# Reading a Glutamate-Rich Helical Face: A Nanobody Against TnpV

A tryptophan stands out on the helical surface of this target, because its neighbors are mostly charged or polar: glutamates, glutamines and a lysine. A binder here has to cover one large aromatic ring and also answer the negative charge around it. The target is the TnpV protein from Gemmiger, and the binder is a nanobody. An interface score from a model that predicts structures underlies every effect described below; poses and outcomes alike are computed, not measured.

Target sequence: MDMTNLNGYLVPKMAMKETHRPPVGRIGLQREKFLQENHSLLYDKMLLDGTLYSDLKQTEQRYWEQVEQTITKLLVSNPAPDKNNDPLGWTAHMNSLQAQAAELAMPIVTSL

Starting nanobody: EVQLVESGGGLVQAGGSLRLSCVASGIGSSLDYAAWYRQPPGNERDWVATITPSRTRYADSVKGRFTVSRDNAKNTLYLQMNSLEPEDTATYYCWDIEDFIWGQGTLVTVSS

The two are predicted to dock like this:
């Protein structure tokens, strides 16, 4: 019987709402850690209500959509050098855009 | 370590159809958050479509004509392009958003 932790108690996983689910990704895990550390009562409520997985996946979706939208805008305003002619310059440029987009999207992970 | 390879581009008459493929390779690769961009000759990369675990989104210029989909067993992203117009002429790129990896592109030319 699969068990999960709920507010310090192990409970059967079948007592939670269960649906077919892709795994939570890196951003969802960061959101989960944030909730556990800073909003433990809300976290426990979401576990009991069966709404935690949906919150984590929605957060991931908003984060990555923000990253995508930010990169689109940054590529227009800061065109990358040609990858074939300057592969190192292209890589450095794209890494800088990635860092900027991630920074702008991070508040989504910690929002309530 | 993760690589994306686009294929399926070519010359097609206006009104025609093409299906582009983007195969992701590498251990742990996934296309859960992925996008298609295009770069028309002499212009910047434009967003075309995004797929996430819960939804798809399309640029207004391609809505109703293009469909993005994913085959998880083959780790492959597809772009079905119907009712092609000369303005769709571009190099099409796939993007693995979570890993921040771009493909090398496949050229689509739509002739009138």
């Amino acid at each position: 019987m699969d068990m999960t932790n709920l507010n310090g108690y192990l409970v059967p996983k079948m007592a939670m709402k269960e649906t077919h689910r892709p795994p939570v990704g890196r951003i969802g895990l960061q959101r989960e850690k944030f909730l556990q550390e800073n909003h433990s009562l809300l976290y426990d409520k979401m576990l009991l209500d069966g709404t935690l997985y949906s919150d984590l996946k929605q957060t991931e979706q908003r984060y990555w959509e923000q990253v995508e939208q930010t990169i689109t805008k940054l590529l227009v305003s800061n065109p990358a050098p040609d990858k074939n002619n300057d592969p190192l310059g292209w890589t450095a440029h794209m890494n800088s855009l990635q860092a900027q987009a991630a920074e702008l999207a991070m508040p989504i992970v910690t929002s309530l | 370590e993760v690589q994306l390879v686009e294929s399926g581009g070519g010359l097609v008459q206006a009104g025609g159809s093409l299906r582009l493929s983007c195969v992701a390779s590498g251990i742990g690769s996934s296309l859960d958050y992925a996008a298609w961009y295009r770069q028309p000759p002499g212009n910047e990369r434009d967003w075309v479509a995004t797929i996430t675990p819960s939804r798809t989104r399309y640029a207004d210029s391609v809505k109703g004509r293009f469909t993005v989909s994913r085959d998880n067993a083959k780790n492959t992203l597809y772009l079905q392009m119907n009712s092609l117009e000369p303005e769709d002429t571009a190099t099409y790129y796939c993007w693995d958003i979570e890993d921040f990896i771009w493909g090398q592109g496949t050229l689509v030319t739509v002739s009138s």

Both chains are numbered sequentially from their first residue, so the nanobody numbers do not follow an antibody scheme.

## The Glutamate-Lined Helix

The tryptophan is the target's Trp64, with Glu60, Gln61, Glu65 and Glu68 close by. In the starting model, the binder's Tyr33 in CDR1 packs against Glu60, Gln61 and Trp64. From CDR2, Arg55 forms a salt bridge with Glu65 and Arg57 forms one with Glu68. In CDR3, Ile97 and Glu98 lie against Trp64, while Phe100 reaches a greasier patch made by Ile71, Met94 and Gln98. This design is the first parent.

Trial 1 makes the mutations Y33Q + R57L. Predicted binding is greatly reduced, and the parent stays. Tyr33 had been packing on the target's Glu60, Gln61 and Trp64, and Arg57 had been paired with Glu68. The model offers no dependable placement for either new side chain. Leucine carries no charge to answer Glu68, which probably contributes, but the trial cannot divide the blame between the two mutations.

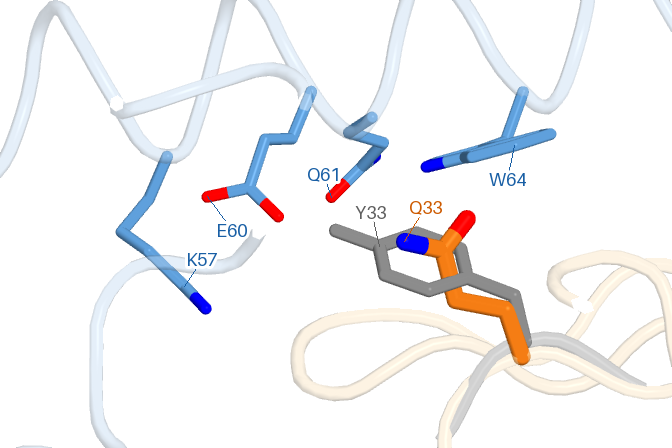
Y33Q modelled onto the parent's pose, near the target's Glu60, Gln61 and Trp64, with the old side chain gray, the new one orange and the target's residues blue. Dashes in these pictures mark polar contacts in a single prediction; only those that persist from model to model count as bonds in the text.

Trial 2 pairs T52V + R57L on the same parent. The variant is much less likely to bind, by the model, so nothing is carried forward. Thr52, in CDR2, makes only slight contact with the target's Gln61 and Glu65, whereas Arg57 holds the salt bridge with Glu68. Neither replacement is placed reliably. The missing positive charge is again the likelier problem, though valine's share is not isolated.

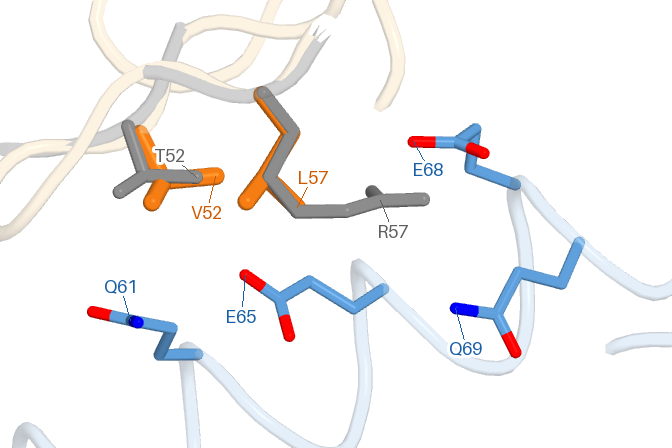
T52V + R57L modelled onto the parent's pose, with the target's Gln61, Glu65, Glu68 and Gln69.

## Where CDR2 and CDR3 Meet the Target

Trial 3 makes S54D + F100Y. It is predicted to bind far more weakly, and the parent is kept. Ser54, in CDR2, had a hydrogen bond to the target's Gln61, and Phe100, in CDR3, packed on Ile71, Met94 and Gln98. No trustworthy pose shows what the new residues do. Aspartate adds negative charge to a region already rich in glutamate, a plausible handicap, but tyrosine's extra hydroxyl may matter too.

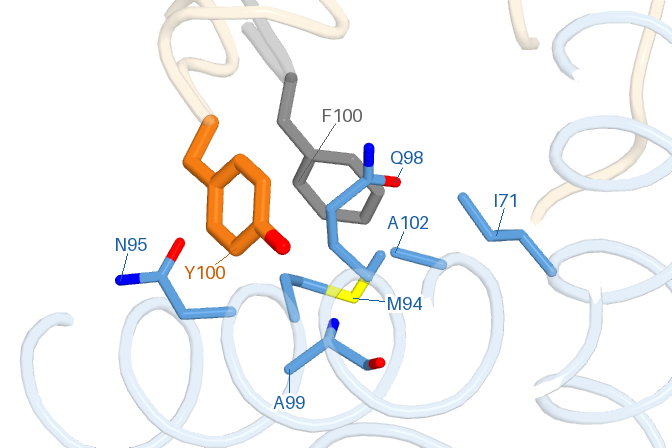
F100Y in CDR3, beside the target's Ile71, Met94 and Gln98.

Trial 4 combines T56I + E98R. Predicted binding is weaker, by a plain margin rather than a large one, and the parent remains. Residue 56 has no steady contact with the target before or after. Glu98 starts out packed on Trp64 with its charge uncomfortably near the target's Glu60; Arg98 still packs on Trp64. Elsewhere, Arg55 loses its salt bridge with Glu65, Ile97 its packing on Trp64, and Trp102 its packing on Leu75. Those losses probably outweigh any relief from removing the like charge.

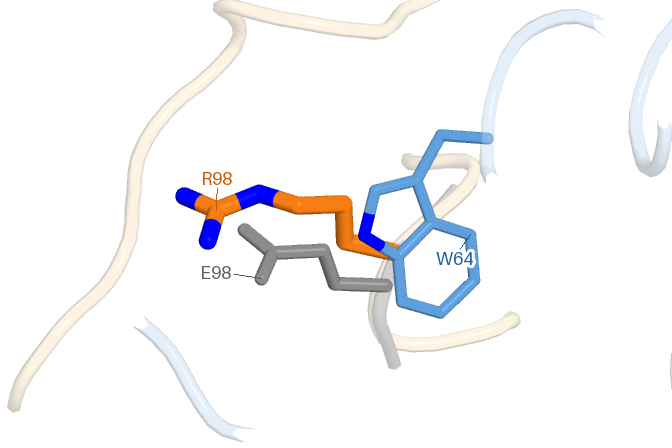
E98R in CDR3, against the target's Trp64.

## The Tip of CDR2

Trial 5 places two aromatics side by side, P53F + S54F. Predicted binding is improved, clearly, and this variant becomes the parent. Pro53 had no steady contact; Phe53 packs on the target's Pro22 and Lys57. Ser54 gives up its side-chain hydrogen bond to Gln61, while Phe54 packs on Lys57, Gln58 and Gln61 and bonds to Gln61 through its own backbone. Tyr33 also gains a hydrogen bond to Glu60, Thr52 packs on Glu65 and Ile97 reaches Val67, although Trp102 loses Leu75. The larger side chains probably help by covering more surface, but the two are not separated.

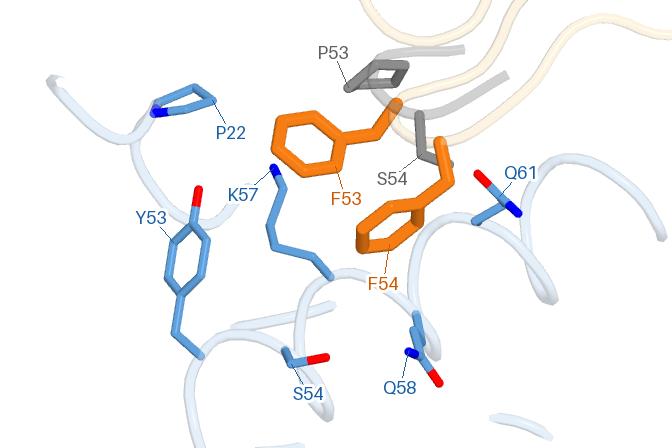
P53F + S54F at the tip of CDR2, near the target's Pro22, Lys57, Gln58 and Gln61.

Trial 6 tests F54L + F100L on the new parent. Predicted binding is much weaker, so both phenylalanines stay. Leu54 keeps the backbone hydrogen bond to the target's Gln61 and some packing there, but loses Lys57 and Gln58. Leu100 retains only Gln98, giving up Ile71 and Met94, and Ile97 no longer packs on Val67. Leucine is smaller than phenylalanine and lacks its ring, which fits the shrinking contact at both positions.

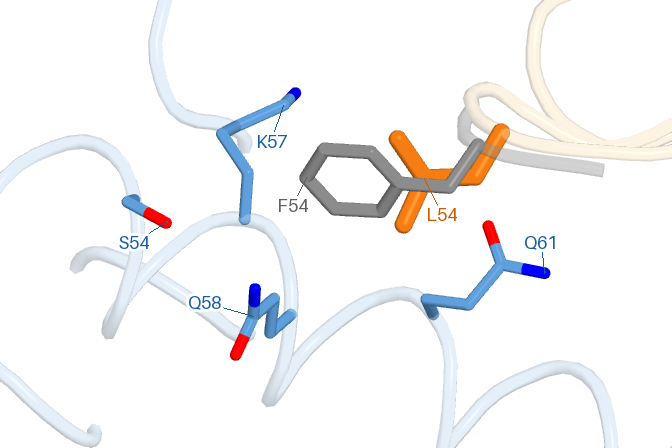
F54L in CDR2, with the target's Lys57, Gln58 and Gln61.

Trial 7 joins R55Y + F100L. The model again predicts far weaker binding, and the parent is unchanged. Arg55 had a salt bridge with the target's Glu65, and Phe100 packed on Ile71, Met94 and Gln98. Neither replacement has a pose that can be trusted. Tyrosine cannot supply arginine's positive charge, a likely cost beside Glu65, yet the leucine may be just as responsible.

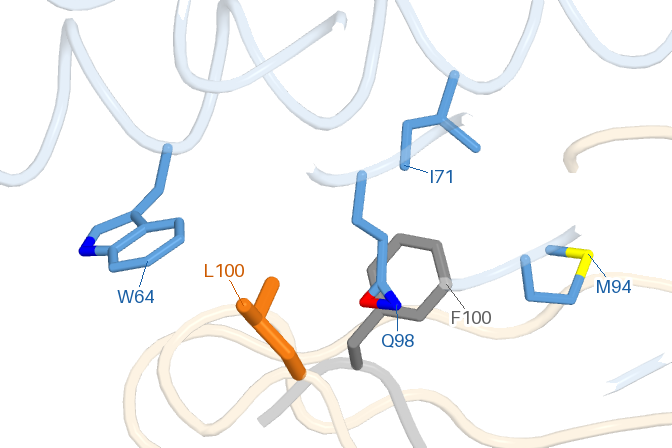
F100L in CDR3, with the target's Ile71, Met94 and Gln98.

Trial 8 keeps the same change at position 55 but pairs it differently, as R55Y + I97V. This variant is much less likely to bind, by the model, and is not carried forward. Here the pose is readable. Tyr55 makes hydrogen bonds to the target's Gln61 and Glu65 and packs on Gln61, but the salt bridge is gone. Val97 keeps Trp64 and loses Val67 and Glu68. Thr50 gains packing on Glu68, while Tyr33 loses its contacts with Glu60 and Trp47 its packing on Glu68. The hydrogen bonds apparently do not make up for the lost charge pairing and packing.

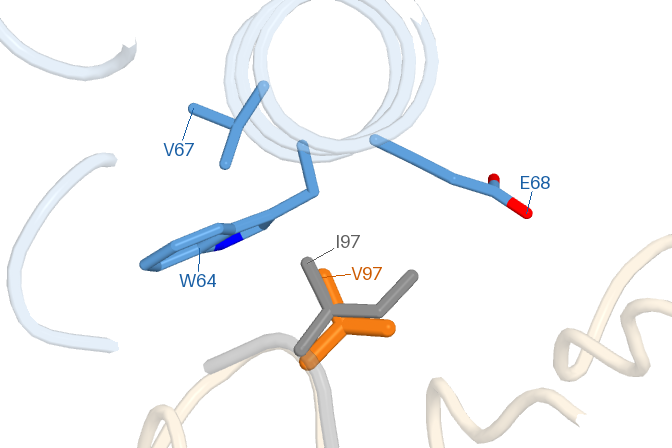
I97V in CDR3, with the target's Trp64, Val67 and Glu68.

## CDR3 Around Trp64

Trial 9 changes two neighbors, I97Y + E98K. The predicted binding drops sharply, and the parent holds. Ile97 had packed on the target's Trp64, Val67 and Glu68. Glu98 had packed on Trp64, with its backbone hydrogen-bonded to Arg26. The new side chains cannot be placed with any assurance. Tyrosine may simply be too bulky where isoleucine fits, and lysine brings positive charge near Arg26; either could be at fault.

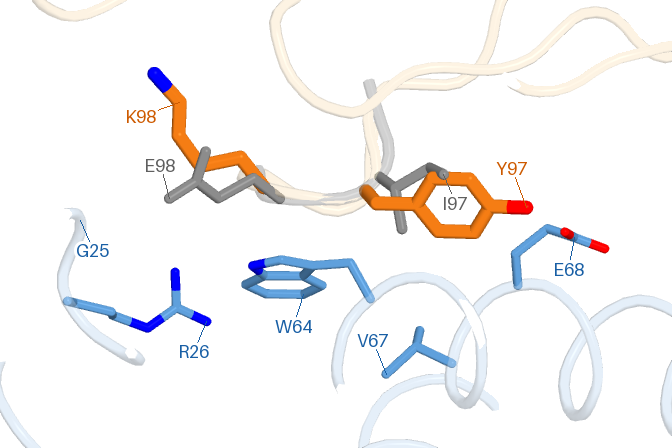
I97Y + E98K modelled onto the parent's pose, with the target's Arg26, Trp64, Val67 and Glu68.

Trial 10 is T50D + E98Y. It is predicted to bind far more weakly than the parent, which stays. Thr50, in CDR2, has a hydrogen bond to the target's Glu68; Glu98 packs on Trp64 and bonds to Arg26 through its backbone. The model settles on no clear arrangement for the replacements. An aspartate facing Glu68 would set negative charge against negative charge, a probable penalty, though the tyrosine is not cleared.

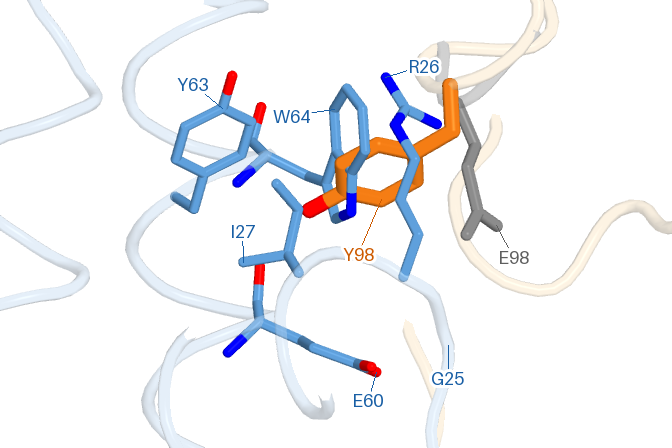
E98Y modelled onto the parent's pose, with the target's Arg26, Glu60 and Trp64.

Trial 11 combines R57H + F100R. Predicted binding is again greatly reduced, leaving the parent in place. Arg57's salt bridge with the target's Glu68 and Phe100's packing on Ile71, Met94 and Gln98 are both put at stake, and no reliable pose shows what replaces them. A charged arginine is a poor match for the greasy surface of Ile71 and Met94, which may explain part of the loss; histidine's part remains open.

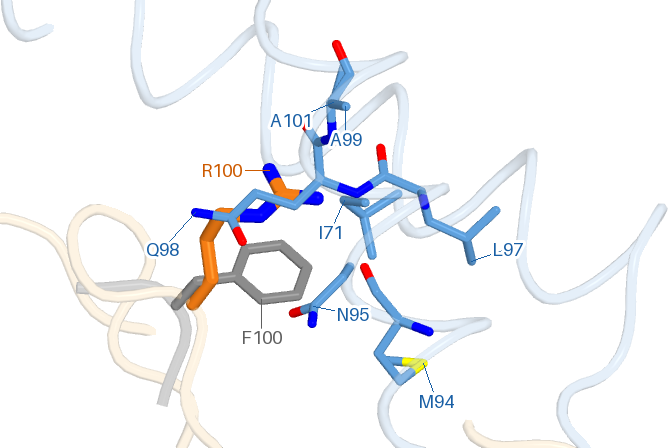
F100R modelled onto the parent's pose, with the target's Ile71, Met94 and Gln98.

Trial 12 tries T50I + F100G. By the model, the result is much less likely to bind, and the parent continues. Ile50 exchanges the hydrogen bond to the target's Glu68 for packing on it. Gly100 scarcely meets Asn95 and Gln98. Ile97 and Gly103 gain backbone hydrogen bonds, to Gln98 and Lys83, but Trp47 loses Glu68, Thr52 loses Glu65 and Ile97 loses Val67. Glycine has no side chain to fill phenylalanine's place, probably a substantial part of the loss.

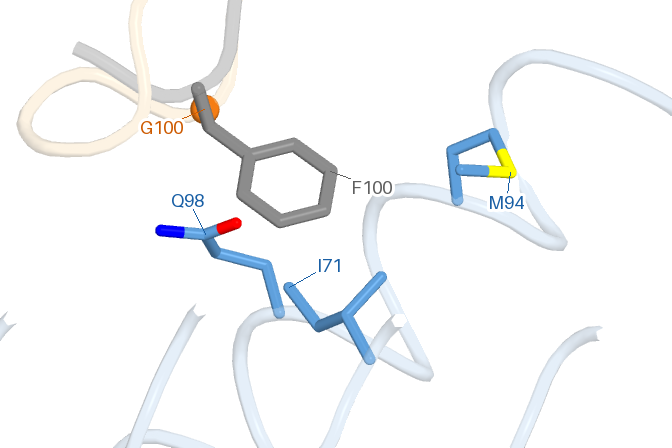
F100G in CDR3, with the target's Ile71, Met94 and Gln98.

## Both Loops Under Test

Trial 13 makes F53K + F100S. Predicted binding is far weaker, and neither mutation is kept. Phe53 packed on the target's Pro22 and Lys57, and Phe100 on Ile71, Met94 and Gln98. The new contacts cannot be read with confidence. Lysine would place positive charge near the target's Lys57, and serine is small and polar; both are plausible drawbacks.

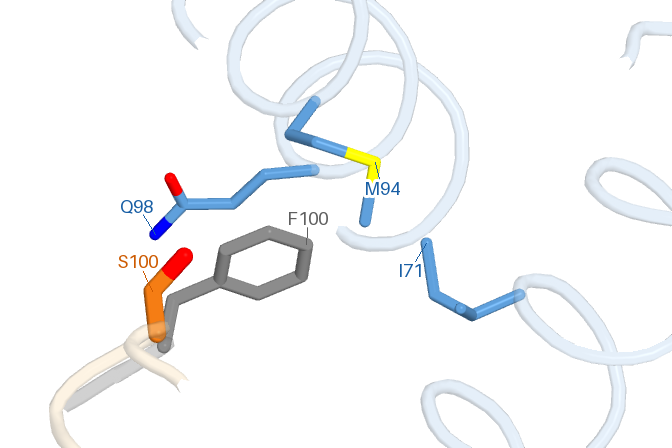
F100S modelled onto the parent's pose, with the target's Ile71, Met94 and Gln98.

Trial 14 turns to T50V + W95Q. The model expects much weaker binding, so the parent is retained. Thr50 had its hydrogen bond to the target's Glu68, and Trp95, in CDR3, packed on Glu68 and Ile71. Neither new residue is dependably positioned. Valine's side chain cannot hydrogen-bond to Glu68, a likely loss, while the effect of glutamine is not separately known.

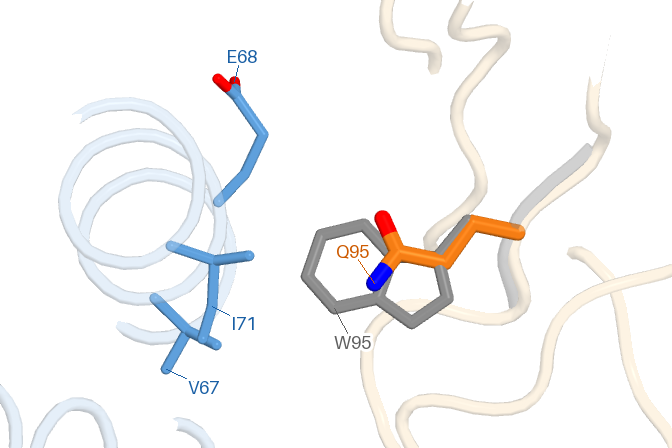
W95Q modelled onto the parent's pose, with the target's Val67, Glu68 and Ile71.

Trial 15 is Y33W + F100E. Predicted binding falls steeply, and the parent survives. Tyr33 had a hydrogen bond to the target's Glu60 and packed on Glu60, Gln61 and Trp64; Phe100 covered Ile71, Met94 and Gln98. The variant's pose is too uncertain to show new contacts. Glutamate's charge is ill suited to the greasy patch, a probable cause, but the tryptophan is not exonerated.

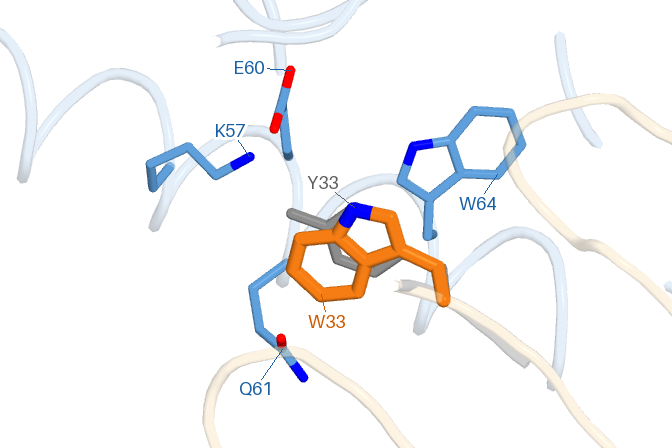
Y33W in CDR1, with the target's Glu60, Gln61 and Trp64.

Trial 16 replaces two CDR2 neighbors, F53I + R55F. This variant is predicted to bind far more weakly, and the parent stands. Phe53 had packed on the target's Pro22 and Lys57, and Arg55 had its salt bridge with Glu65. No firm pose emerges. Phenylalanine, like tyrosine at this position, has no positive charge for Glu65, which likely hurts; the isoleucine remains untested alone.

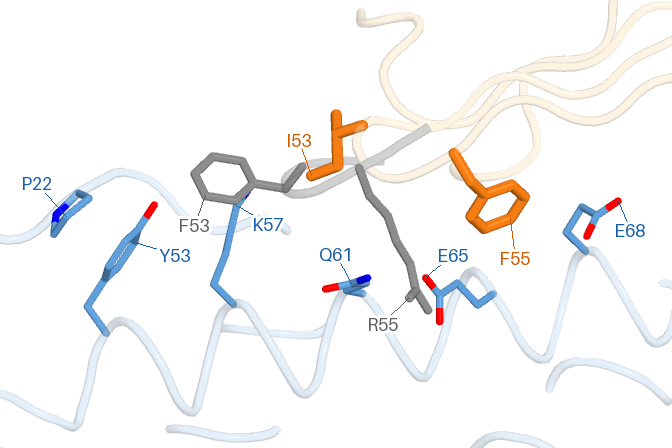
F53I + R55F in CDR2, with the target's Pro22, Lys57, Gln61 and Glu65.

## The Seam Between CDR2 and CDR3

Trial 17 brings T50N + F54S. Predicted binding is reduced, plainly but less drastically, and the parent stays. Asn50 keeps the hydrogen bond to the target's Glu68 and adds packing. Ser54 has a hydrogen bond to Gln61 but loses the packing on Lys57, Gln58 and Gln61. Trp47 gains a hydrogen bond to Glu68, and Thr52 exchanges its side-chain contacts with Gln61 for a backbone hydrogen bond there and a bond to Glu65. Ile97 loses Val67. The reduced packing is a reasonable suspect, though the pair is unresolved.

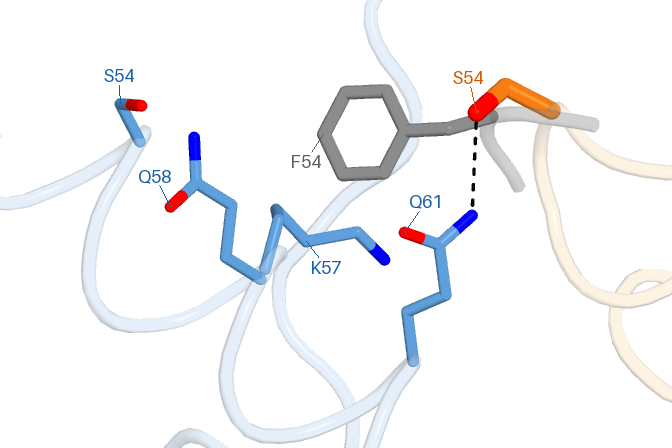
F54S in CDR2, with the target's Lys57, Gln58 and Gln61.

Trial 18 carries T52I + W95L. Predicted binding is stronger, by a clear step, and the variant becomes the parent. Thr52 had a hydrogen bond to the target's Gln61 and packed on Gln61 and Glu65; Ile52 packs on Gln61 and Trp64. Trp95 gives up Glu68 and Ile71, and Leu95 has no steady contact. Tyr37 gains Leu75, Thr50 packs on Glu68 and Phe53 shifts to Gln61, while Phe54 loses Lys57, Gln58 and its backbone hydrogen bond. Greasy isoleucine against Trp64 may help, but the contacts do not explain leucine's share.

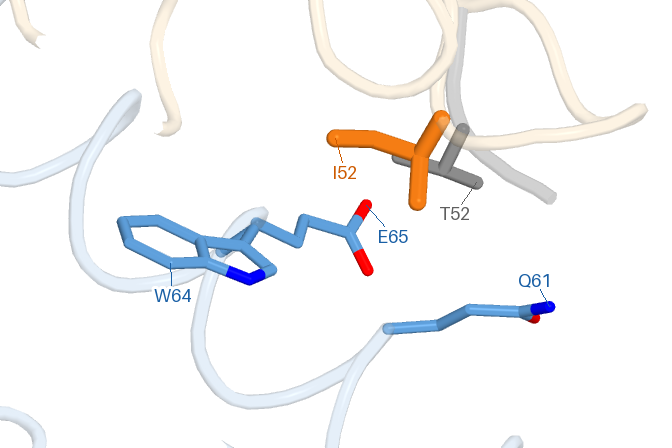
T52I in CDR2, with the target's Gln61, Trp64 and Glu65.

Trial 19 applies F53P + F54S to this new parent. The model predicts tighter binding, again by a clear step, and the variant is carried forward. Pro53 packs on the target's Gln61, as Phe53 did. Phe54 had been packing on Leu6, Asn7 and Tyr9; Ser54 instead makes hydrogen bonds to Gln61 through both backbone and side chain. Ile52 loses its packing on Gln61. Polar serine suits polar Gln61, but it also had a side-chain bond there in trial 17, so the partner mutation or the changed parent must matter too.

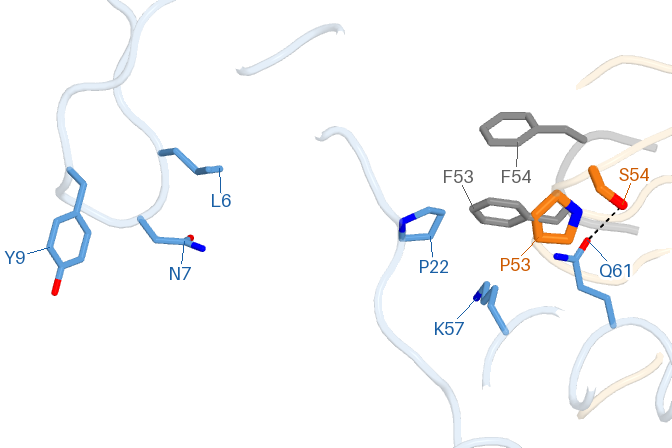
F53P + F54S at the tip of CDR2, with the target's Leu6, Asn7, Tyr9, Lys57 and Gln61.

The trial 19 variant is the best design overall, with predicted binding far stronger than the start's. Since positions 53 and 54 have returned to their original residues, it differs from the start only by T52I + W95L.

Final nanobody: EVQLVESGGGLVQAGGSLRLSCVASGIGSSLDYAAWYRQPPGNERDWVATIIPSRTRYADSVKGRFTVSRDNAKNTLYLQMNSLEPEDTATYYCLDIEDFIWGQGTLVTVSS

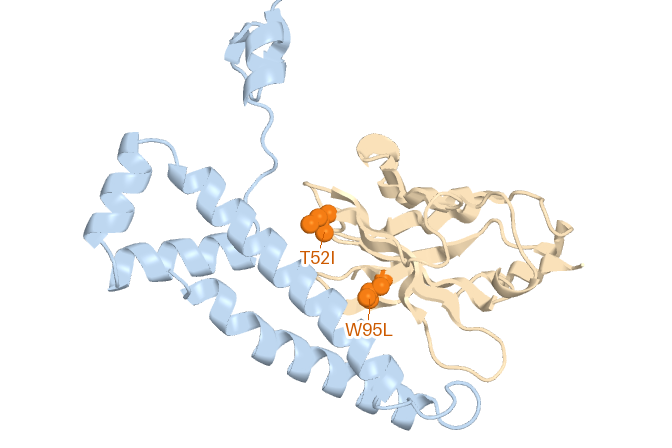
The whole modelled complex, with the target pale blue, the nanobody pale orange and the side chains that differ from the start shown as orange spheres.

## What This Target Wants From a Binder

The predictions favor positive charge opposite the glutamates. In the final model, Arg55 pairs with the target's Glu65, and Arg57 with Glu65 and Glu68. Every uncharged aromatic tried at 55, and both leucine and histidine at 57, sits in a losing pair. Position 50 favors threonine, which bonds to Glu68; aspartate, isoleucine, valine and asparagine all lose in their pairs, asparagine by less.

Around Trp64, the predictions favor Tyr33 and a mid-sized greasy residue, Ile97; the smaller valine and larger tyrosine both appear in losing pairs at 97. Glu98 is best left alone despite the nearby Glu60, since arginine, lysine and tyrosine all come with weaker predicted binding. At 100, the patch of Ile71, Met94 and Gln98 favors phenylalanine: tyrosine, leucine, glycine, serine, arginine and glutamate all accompany large losses, though never alone.

The tip of CDR2 depends on its surroundings. Two phenylalanines at 53 and 54 improve the first parent, yet proline and serine improve a later one. Isoleucine at 52 and leucine at 95 arrive together, so their credit is shared; valine at 52 and glutamine at 95 lost alongside other mutations. What the predictions advise avoiding is added negative charge near the glutamates, lost arginines, and small or charged residues where Phe100 sits.